# Nanobody mutations against the sulfur reduction protein DsrE

The target, bacterial DsrE: MNTDGKEKLFVVVNASGFNNMGRVKTALMFATVAAGADYRSVLYTVQDGVDIMIKGEIGKHEKCVPGSPSLSRRLNEALDAGVEILCCSQAVKNKGVEKKDLITGVGIAGAMTLIQLTAQARGILTF

The starting nanobody, numbered sequentially along its chain: QVQLVESGGGLVQPGGSLRLSCAASGFIRRFFLMGWYRQAPGKQRELVARFFWWWDPEYADSVKGRFTISGDNAKNTVYLQMNSLKPEDTAVYYCNAERHKPGNYGEIEEYWGQGTQVTVSS

Computed backbone of the complex, before any changes:
Amino acid sequence: MNTDGKEKLFVVVNASGFNNMGRVKTALMFATVAAGADYRSVLYTVQDGVDIMIKGEIGKHEKCVPGSPSLSRRLNEALDAGVEILCCSQAVKNKGVEKKDLITGVGIAGAMTLIQLTAQARGILTF
Amino acid sequence: QVQLVESGGGLVQPGGSLRLSCAASGFIRRFFLMGWYRQAPGKQRELVARFFWWWDPEYADSVKGRFTISGDNAKNTVYLQMNSLKPEDTAVYYCNAERHKPGNYGEIEEYWGQGTQVTVSS
């Protein structure tokens, strides 16, 4: 893929948290597939999706289920594929979370960033 | 293991320009931080410019408006365009990158290049 100022952008928006880990895993999986298809893949988290990105929280909630990749596995796969992860600044603020509390390498971005990303994206999925 | 190799340094007069390159042996999109630091003799290493996931780059105040960081994913290369160079910019310039350890998002791998000398001298 050439990066001469224009890349194929794919955006996944996730609002789901620990009370719906199946949807979270699906969001991560499709973000990973997009990266594997040579898209610039961005996972933007809002609402309960921000909880996934707080250090240590996955370990408190995930379970070992035979034949089903864990949430940790899905997150590792996404990051290994180069998926960029952003948390909504308002959701972070509402939860009393600081950048240092988030998994290292996860960013914070405002609502206008999401609008700009989705307006430029070749594809958008929401979970 | 990722290797970072800088090039493009040299001797230039004040007001001149140089373009530094940092070629990575791995896929640069996997790095959540990538950029440039510099160290003059007897001084601490300082940030010059860096990307977080290709978002708006962060620049040191002393280089804003003069330096531009960019990248080419296809070549796994990050660039630093340095314009309007001043004697104060004389330093060894280092490429730096950070990513999650593969398979372990709780651990960070940090890589440094060996450096390229930039000398701005009248």
């Amino acid at each position: 893929m050439n990066t001469d100022g224009k890349e194929k952008l794919f955006v996944v928006v996730n609002a789901s948290g620990f009370n719906n880990m199946g949807r979270v895993k699906t969001a991560l999986m499709f973000a990973t597939v997009a990266a594997g298809a040579d898209y610039r893949s961005v996972l933007y988290t809002v609402q309960d999706g921000v909880d996934i990105m707080i250090k240590g929280e996955i370990g408190k909630h995930e379970k070992c289920v035979p034949g089903s990749p864990s949430l940790s596995r899905r997150l590792n796969e996404a990051l290994d594929a180069g998926v960029e992860i952003l948390c909504c600044s308002q959701a972070v603020k509402n939860k009393g979370v600081e950048k240092k509390d988030l998994i290292t390498g996860v960013g914070i971005a405002g609502a206008m960033t999401l609008i700009q990303l989705t307006a430029q994206a070749r594809g958008i999925l929401t979970f | 293991q990722v290797q970072l190799v800088e090039s493009g340094g040299g001797l230039v007069q004040p007001g001149g320009s140089l373009r530094l390159s940092c070629a990575a042996s791995g896929f640069i999109r996997r790095f959540f931080l990538m950029g440039w630091y510099r160290q003059a003799p007897g001084k601490q290493r300082e940030l010059v410019a860096r990307f977080f996931w290709w978002w708006d780059p962060e620049y040191a105040d002393s280089v804003k408006g003069r330096f531009t960081i960019s990248g080419d994913n296809a070549k796994n290369t990050v660039y630093l365009q340095m314009n309007s160079l001043k004697p104060e910019d004389t330093a060894v310039y280092y490429c730096n990158a950070e990513r999650h350890k593969p398979g372990n998002y709780g651990e960070i791998e940090e890589y440094w290049g060996q450096g390229t000398q930039v000398t701005v001298s009248s």

All structures and effects on binding described here were computed, and none has been tested by experiment.

## Y105M

Y105M, in the binder's CDR3, was predicted to be very harmful relative to the starting design. The tyrosine had packed against target S72, L75 and L79 on a helix and I103 on a loop, while its backbone hydrogen-bonded to target N76. With methionine, no reliable binding pose emerged. A thin, flexible chain probably could not replace a broad ring on this largely nonpolar patch.

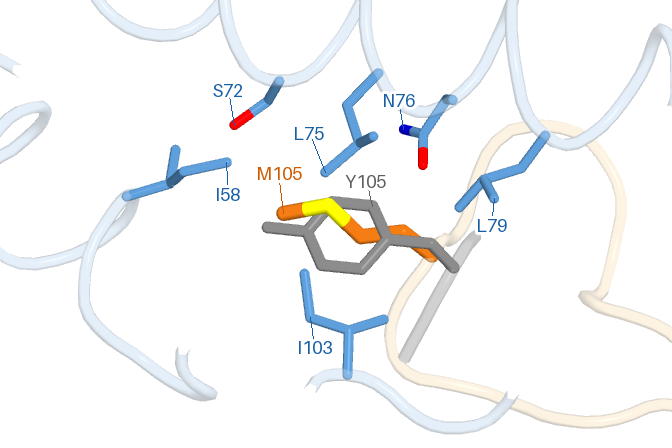
Y105M near target L75, L79 and I103, with the old side chain gray, the new one orange and target residues blue. The close-ups each come from a single predicted structure, whose polar contacts are dashed; the description keeps to bonds found in a majority of the models.

## N104S

The neighboring mutation N104S was also predicted to be severely harmful. Binder N104 had hydrogen-bonded to target N76 through its backbone, which serine retains, yet the variant could not be placed with confidence. The asparagine side chain may have helped to shape CDR3.

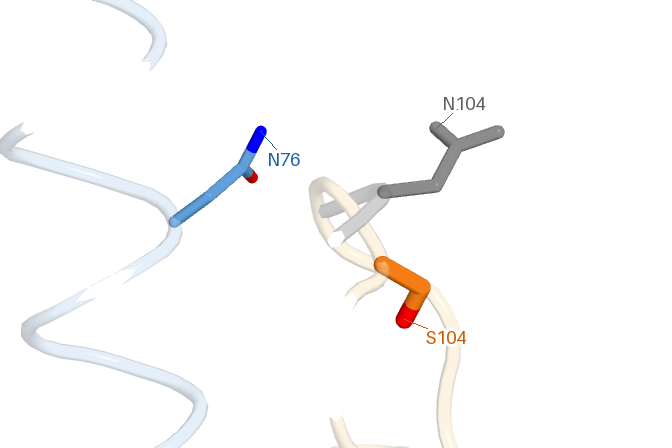
N104S beside target N76.

## F32I

In CDR1, F32I was predicted to be harmful. Phenylalanine had lain against target T104 and G105, whereas isoleucine reached only G105. Glycine leaves the backbone exposed, and a flat ring likely covered this stretch better than a shorter, branched side chain.

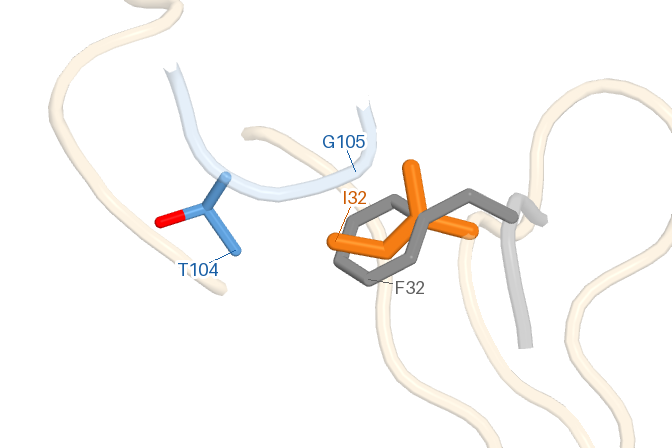
F32I with target T104 and G105.

## H100L

H100L was predicted to do great harm. This CDR3 histidine had both rested on target L79 and hydrogen-bonded to the backbone of target T104. Leucine is hydrophobic, but its side chain cannot form hydrogen bonds, which may explain why the modeled complex became uncertain.

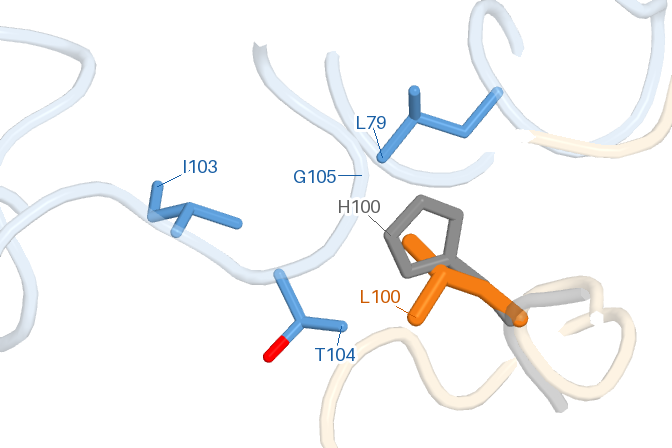
H100L among target L79, I103, T104 and G105.

## R30Y, G103N and Y105Q

Together, R30Y, G103N and Y105Q were predicted to be very harmful, leaving no dependable pose. Binder R30 had contacted target D80, and the backbone of binder G103 had hydrogen-bonded to target N76 and D80. Asparagine might have crowded that close approach, and glutamine put a polar group where Y105 had met leucines, but the effects could not be separated.

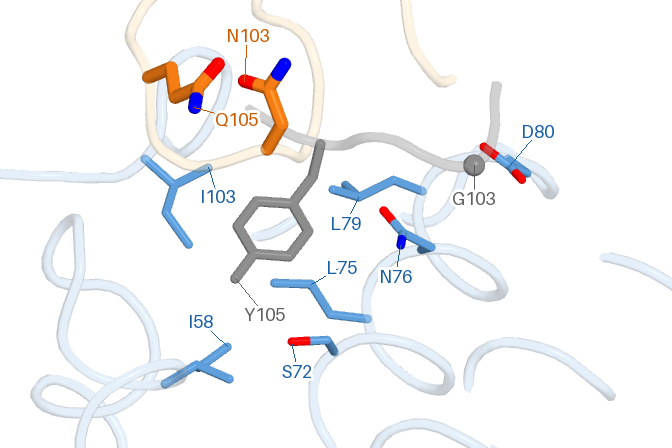
Y105Q and G103N laid onto the earlier design's pose, near target N76, L79 and D80.

## N104M

For N104M, the prediction was again strongly harmful. The model no longer settled on a complex, so the backbone bond to target N76 could not be assessed. Since a long nonpolar residue fared as poorly as small, polar serine, the position seemed to need something particular to asparagine.

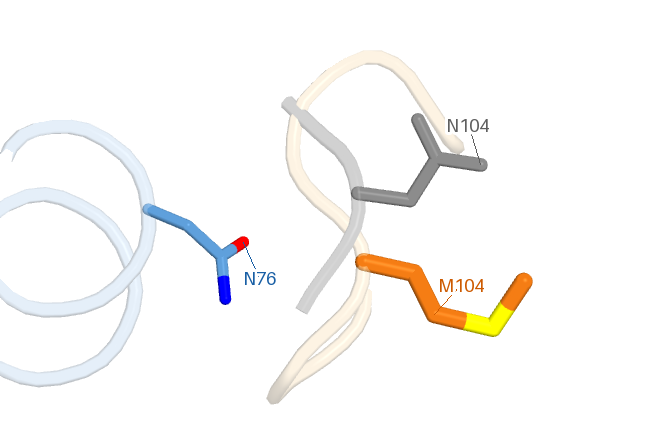
N104M next to target N76.

## F27H, W55Y and Y105M

A variant combining F27H, W55Y and Y105M was predicted to be highly harmful. Binder F27 had only grazed target A81, while W55 in CDR2 had packed against target L86 and T113. The pose became unreliable, as it had with Y105M alone, so little could be learned about the other mutations.

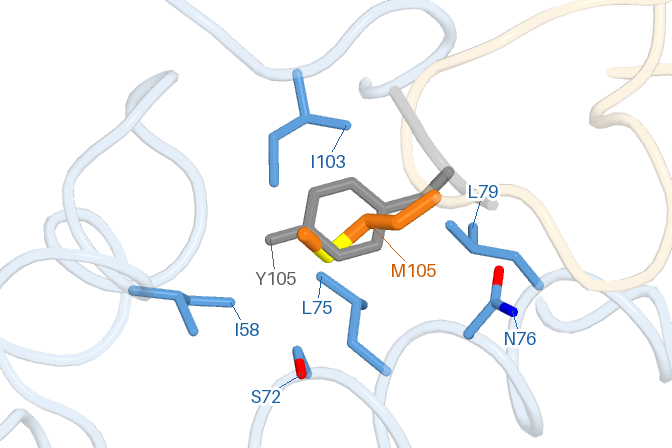
Y105M from this variant, with target S72, L75, L79 and I103.

## F27Y, W55F and Y105D

F27Y, W55F and Y105D were jointly predicted to be very harmful, and no convincing complex formed. Binder positions 27 and 55 stayed aromatic, but aspartate introduced a charge where tyrosine had covered target L75, L79 and I103. The cost of burying that charge was a plausible, though unisolated, cause.

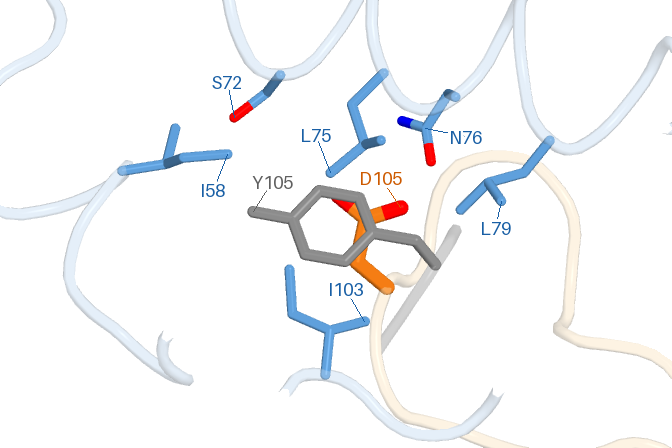
Y105D overlaid on the earlier design's pose, near target L75, L79 and I103.

## F52K, N104S and Y105F

Severe harm was predicted for F52K with N104S and Y105F, a variant that lacked a trustworthy pose. Lysine removed the CDR2 ring that had lain on target G105 and G107, while phenylalanine kept the ring at binder position 105. Because N104S had been damaging alone, this result did not show whether the tyrosine hydroxyl mattered.

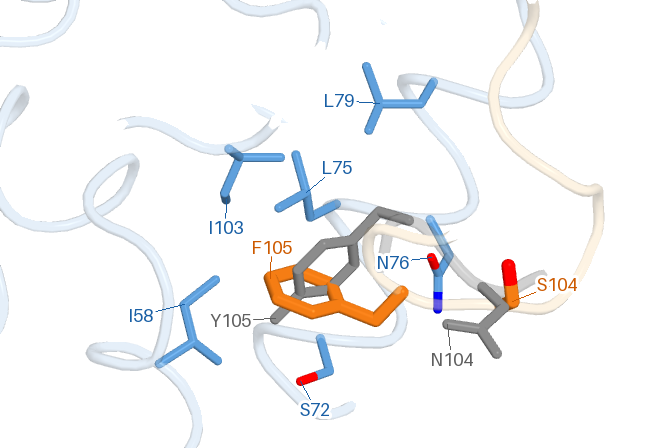
Y105F and N104S superimposed on the earlier design's pose, with target L75, N76 and L79.

## Y105I

On its own, Y105I was predicted to be very harmful. Isoleucine matches the chemistry of target L75, L79 and I103, yet the binder found no well-defined position. As with methionine, hydrophobicity without tyrosine's shape and reach appeared insufficient.

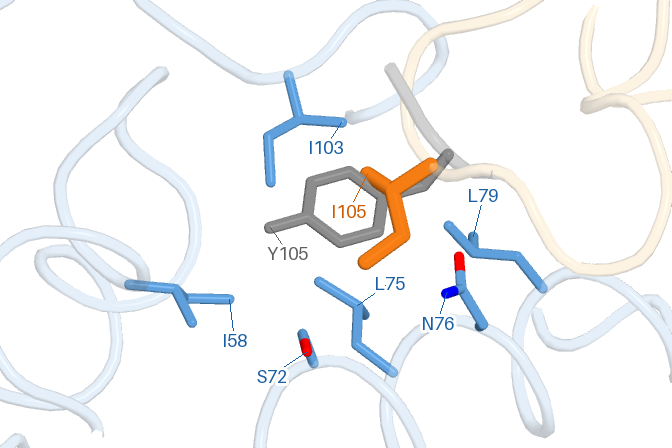
Y105I facing target L75, L79 and I103.

## N104Q

N104Q was predicted to be extremely harmful. Glutamine keeps the amide and adds just one methylene, but the pose that had bonded this residue's backbone to target N76 was no longer well supported. The amide's exact placement may have mattered, although the contacts did not reveal why.

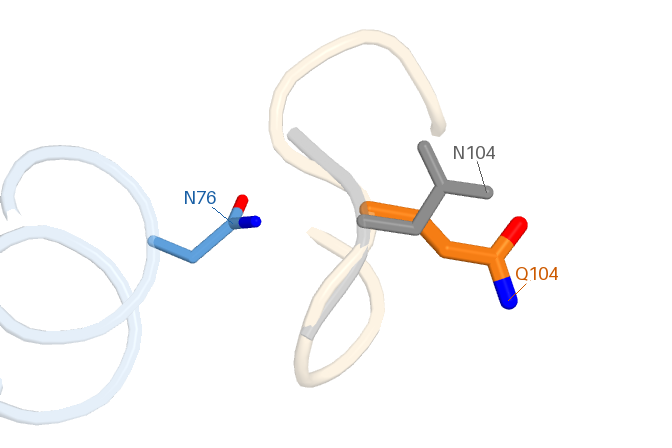
N104Q alongside target N76.

## R29G, F32Y and Y105L

The combination of R29G, F32Y and Y105L was predicted to be very harmful, with no credible pose. Glycine removed the arginine that had formed a salt bridge with target E7 and packed against target R40. Tyrosine added a hydroxyl to the ring over target T104 and G105, and leucine replaced the CDR3 ring. Any of these could have contributed, and the starting design remained the running best.

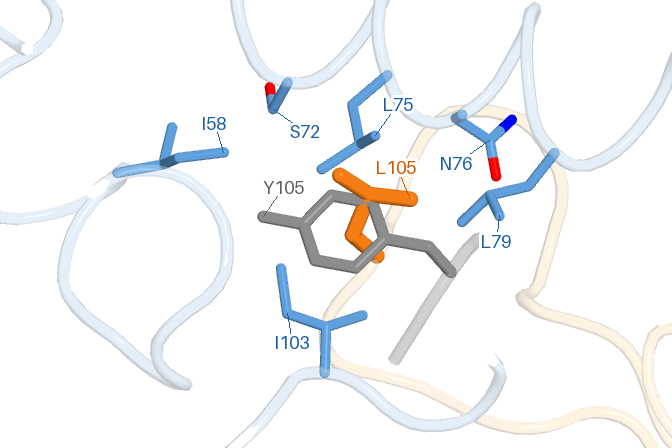
Y105L with target S72, L75, L79 and I103.

## R29K, W54R and G106E

Introduced together, R29K, W54R and G106E were predicted to be helpful, and the variant became the running best. Binder W54 had made no steady contact, but R54 formed a salt bridge with target E7 and packed against target R40, despite their like charges. Binder K29 gave up those partners and only brushed target A35, D38, A81 and G82. Binder position 106 had no lasting contact before or after. The E7 salt bridge had thus passed from CDR1 to CDR2, but no single mutation could be credited with the gain.

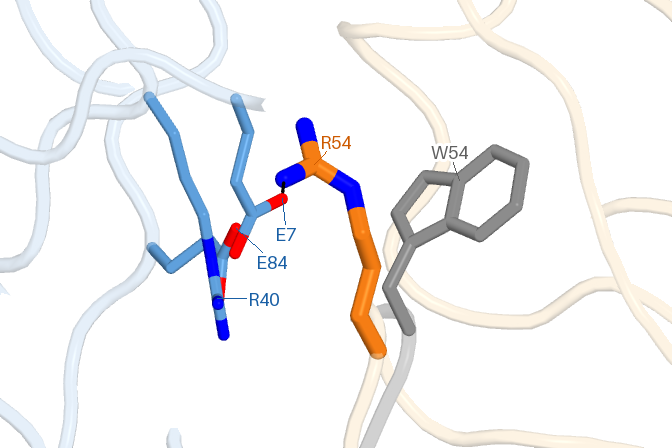
W54R among target E7, R40 and E84.

## R30N

Added to the new running best, R30N was predicted to be helpful and was carried forward. Like arginine, asparagine packed against target D80 and hydrogen-bonded to its backbone. The unchanged contacts did not explain the gain, though a shorter side chain may have given up less freedom to make them.

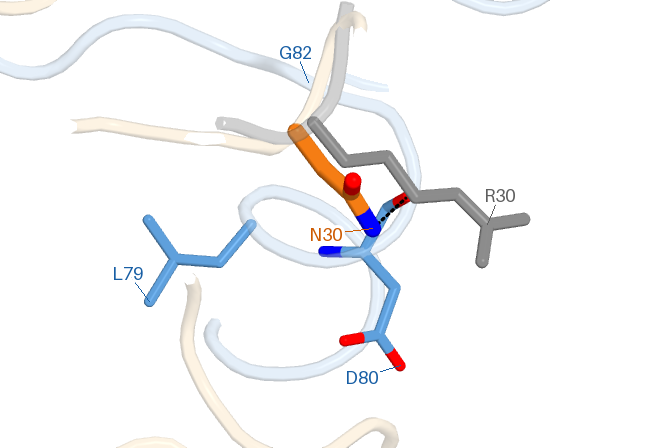
R30N near target L79, D80 and G82.

## M34I

M34I was predicted to be helpful as well, and it joined the running best. Neither residue at this CDR1 position touched the target steadily, but new hydrogen bonds appeared elsewhere. Binder K29 bonded to the backbone of target Y39, while the backbone of binder W53 and binder R54 each bonded to the backbone of target M1. Isoleucine may have acted indirectly, adjusting the packing beneath the binding loops.

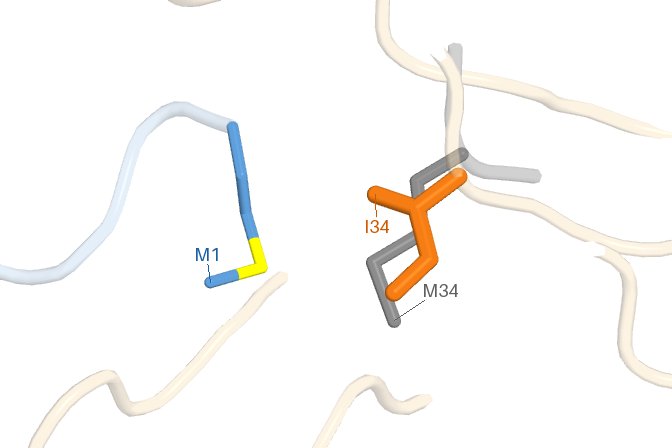
M34I shown with target M1.

## K29R, P102K and E107A

Compared with that running best, K29R with P102K and E107A was predicted to be harmful and was not kept. Binder R29 retained lysine's salt bridge to target D38 and its bond to the backbone of target Y39, but lost a bond to the backbone of target A35. Binder K102 packed against target D80, which proline had scarcely reached, and binder position 107 still had no steady partner. Binder R54 gained a salt bridge with target E84 but lost its bond to target M1. The lost backbone bonds may have outweighed the gains, though the responsible mutation remained unknown.

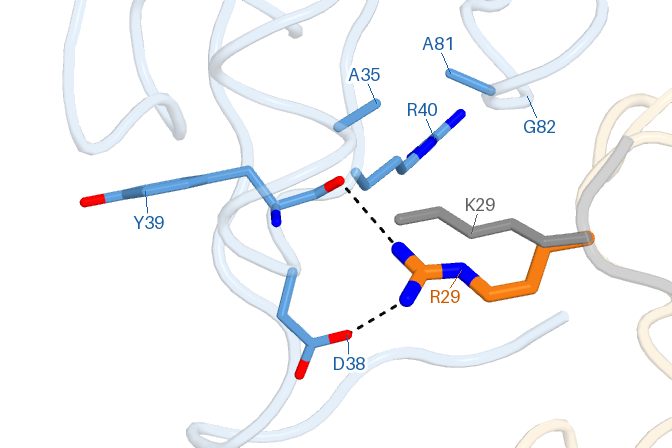
K29R with target A35, D38, Y39 and R40.

## N104G

N104G was predicted to be very harmful and was discarded. Glycine lost the backbone hydrogen bond to target N76, barely reaching that residue, although binder Y105 now packed against it. Farther away, binder N30 stopped packing against target D80, and binder W53 and R54 lost their bonds to target M1. Like the serine, methionine and glutamine variants, this suggested that asparagine held CDR3 in a shape on which the wider interface depended.

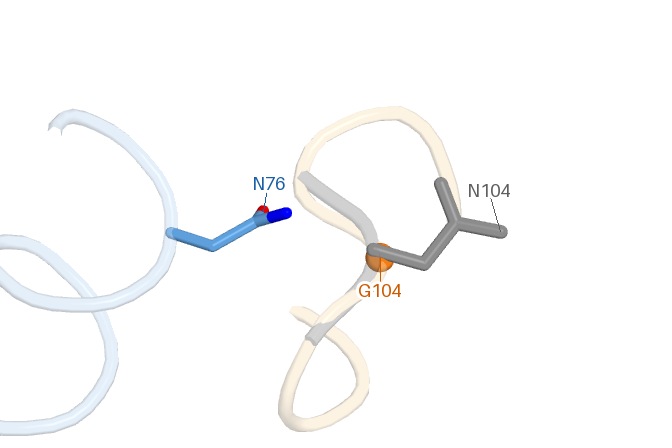
N104G beside target N76.

## The final design

The best design carried R29K, R30N, M34I, W54R and G106E. It had a confidently modeled interface and was predicted to bind far better than the starting nanobody.

Its sequence: QVQLVESGGGLVQPGGSLRLSCAASGFIKNFFLIGWYRQAPGKQRELVARFFWRWDPEYADSVKGRFTISGDNAKNTVYLQMNSLKPEDTAVYYCNAERHKPGNYEEIEEYWGQGTQVTVSS

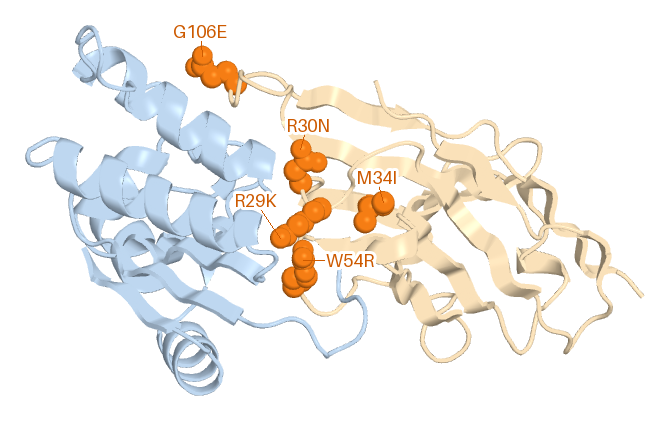
The final complex, with the target pale blue, the binder pale orange and side chains that differ from the start shown as orange spheres.

## What the predictions favored against DsrE

The predictions favored an intact CDR3 against the target helix spanning S72 to D80. Binder Y105 supplied a broad ring for target L75 and I103, H100 combined packing with a hydrogen bond, and the backbones of G103 and N104 engaged target N76. Position 104 accepted none of the alternatives to asparagine, and methionine or isoleucine at 105 and leucine at 100 were strongly disfavored.

Over the target's T104 to G107 stretch, the best design kept flat aromatic rings at binder positions 32, 52 and 53, although only F32 was tested alone, and it outperformed isoleucine. Binder W55 covered target L86 and hydrogen-bonded to target E84.

The predicted gains came from outside the sensitive CDR3 contacts: compact, polar N30 against target D80, and hydrophobic I34 behind the interface. Positive charges at binder K29 and R54 paired with target D38 and E7, but were supported only as a set with E106. Overall, the models favored refining CDR1 and CDR2 while avoiding substitutions, even conservative ones, at the main CDR3 contacts.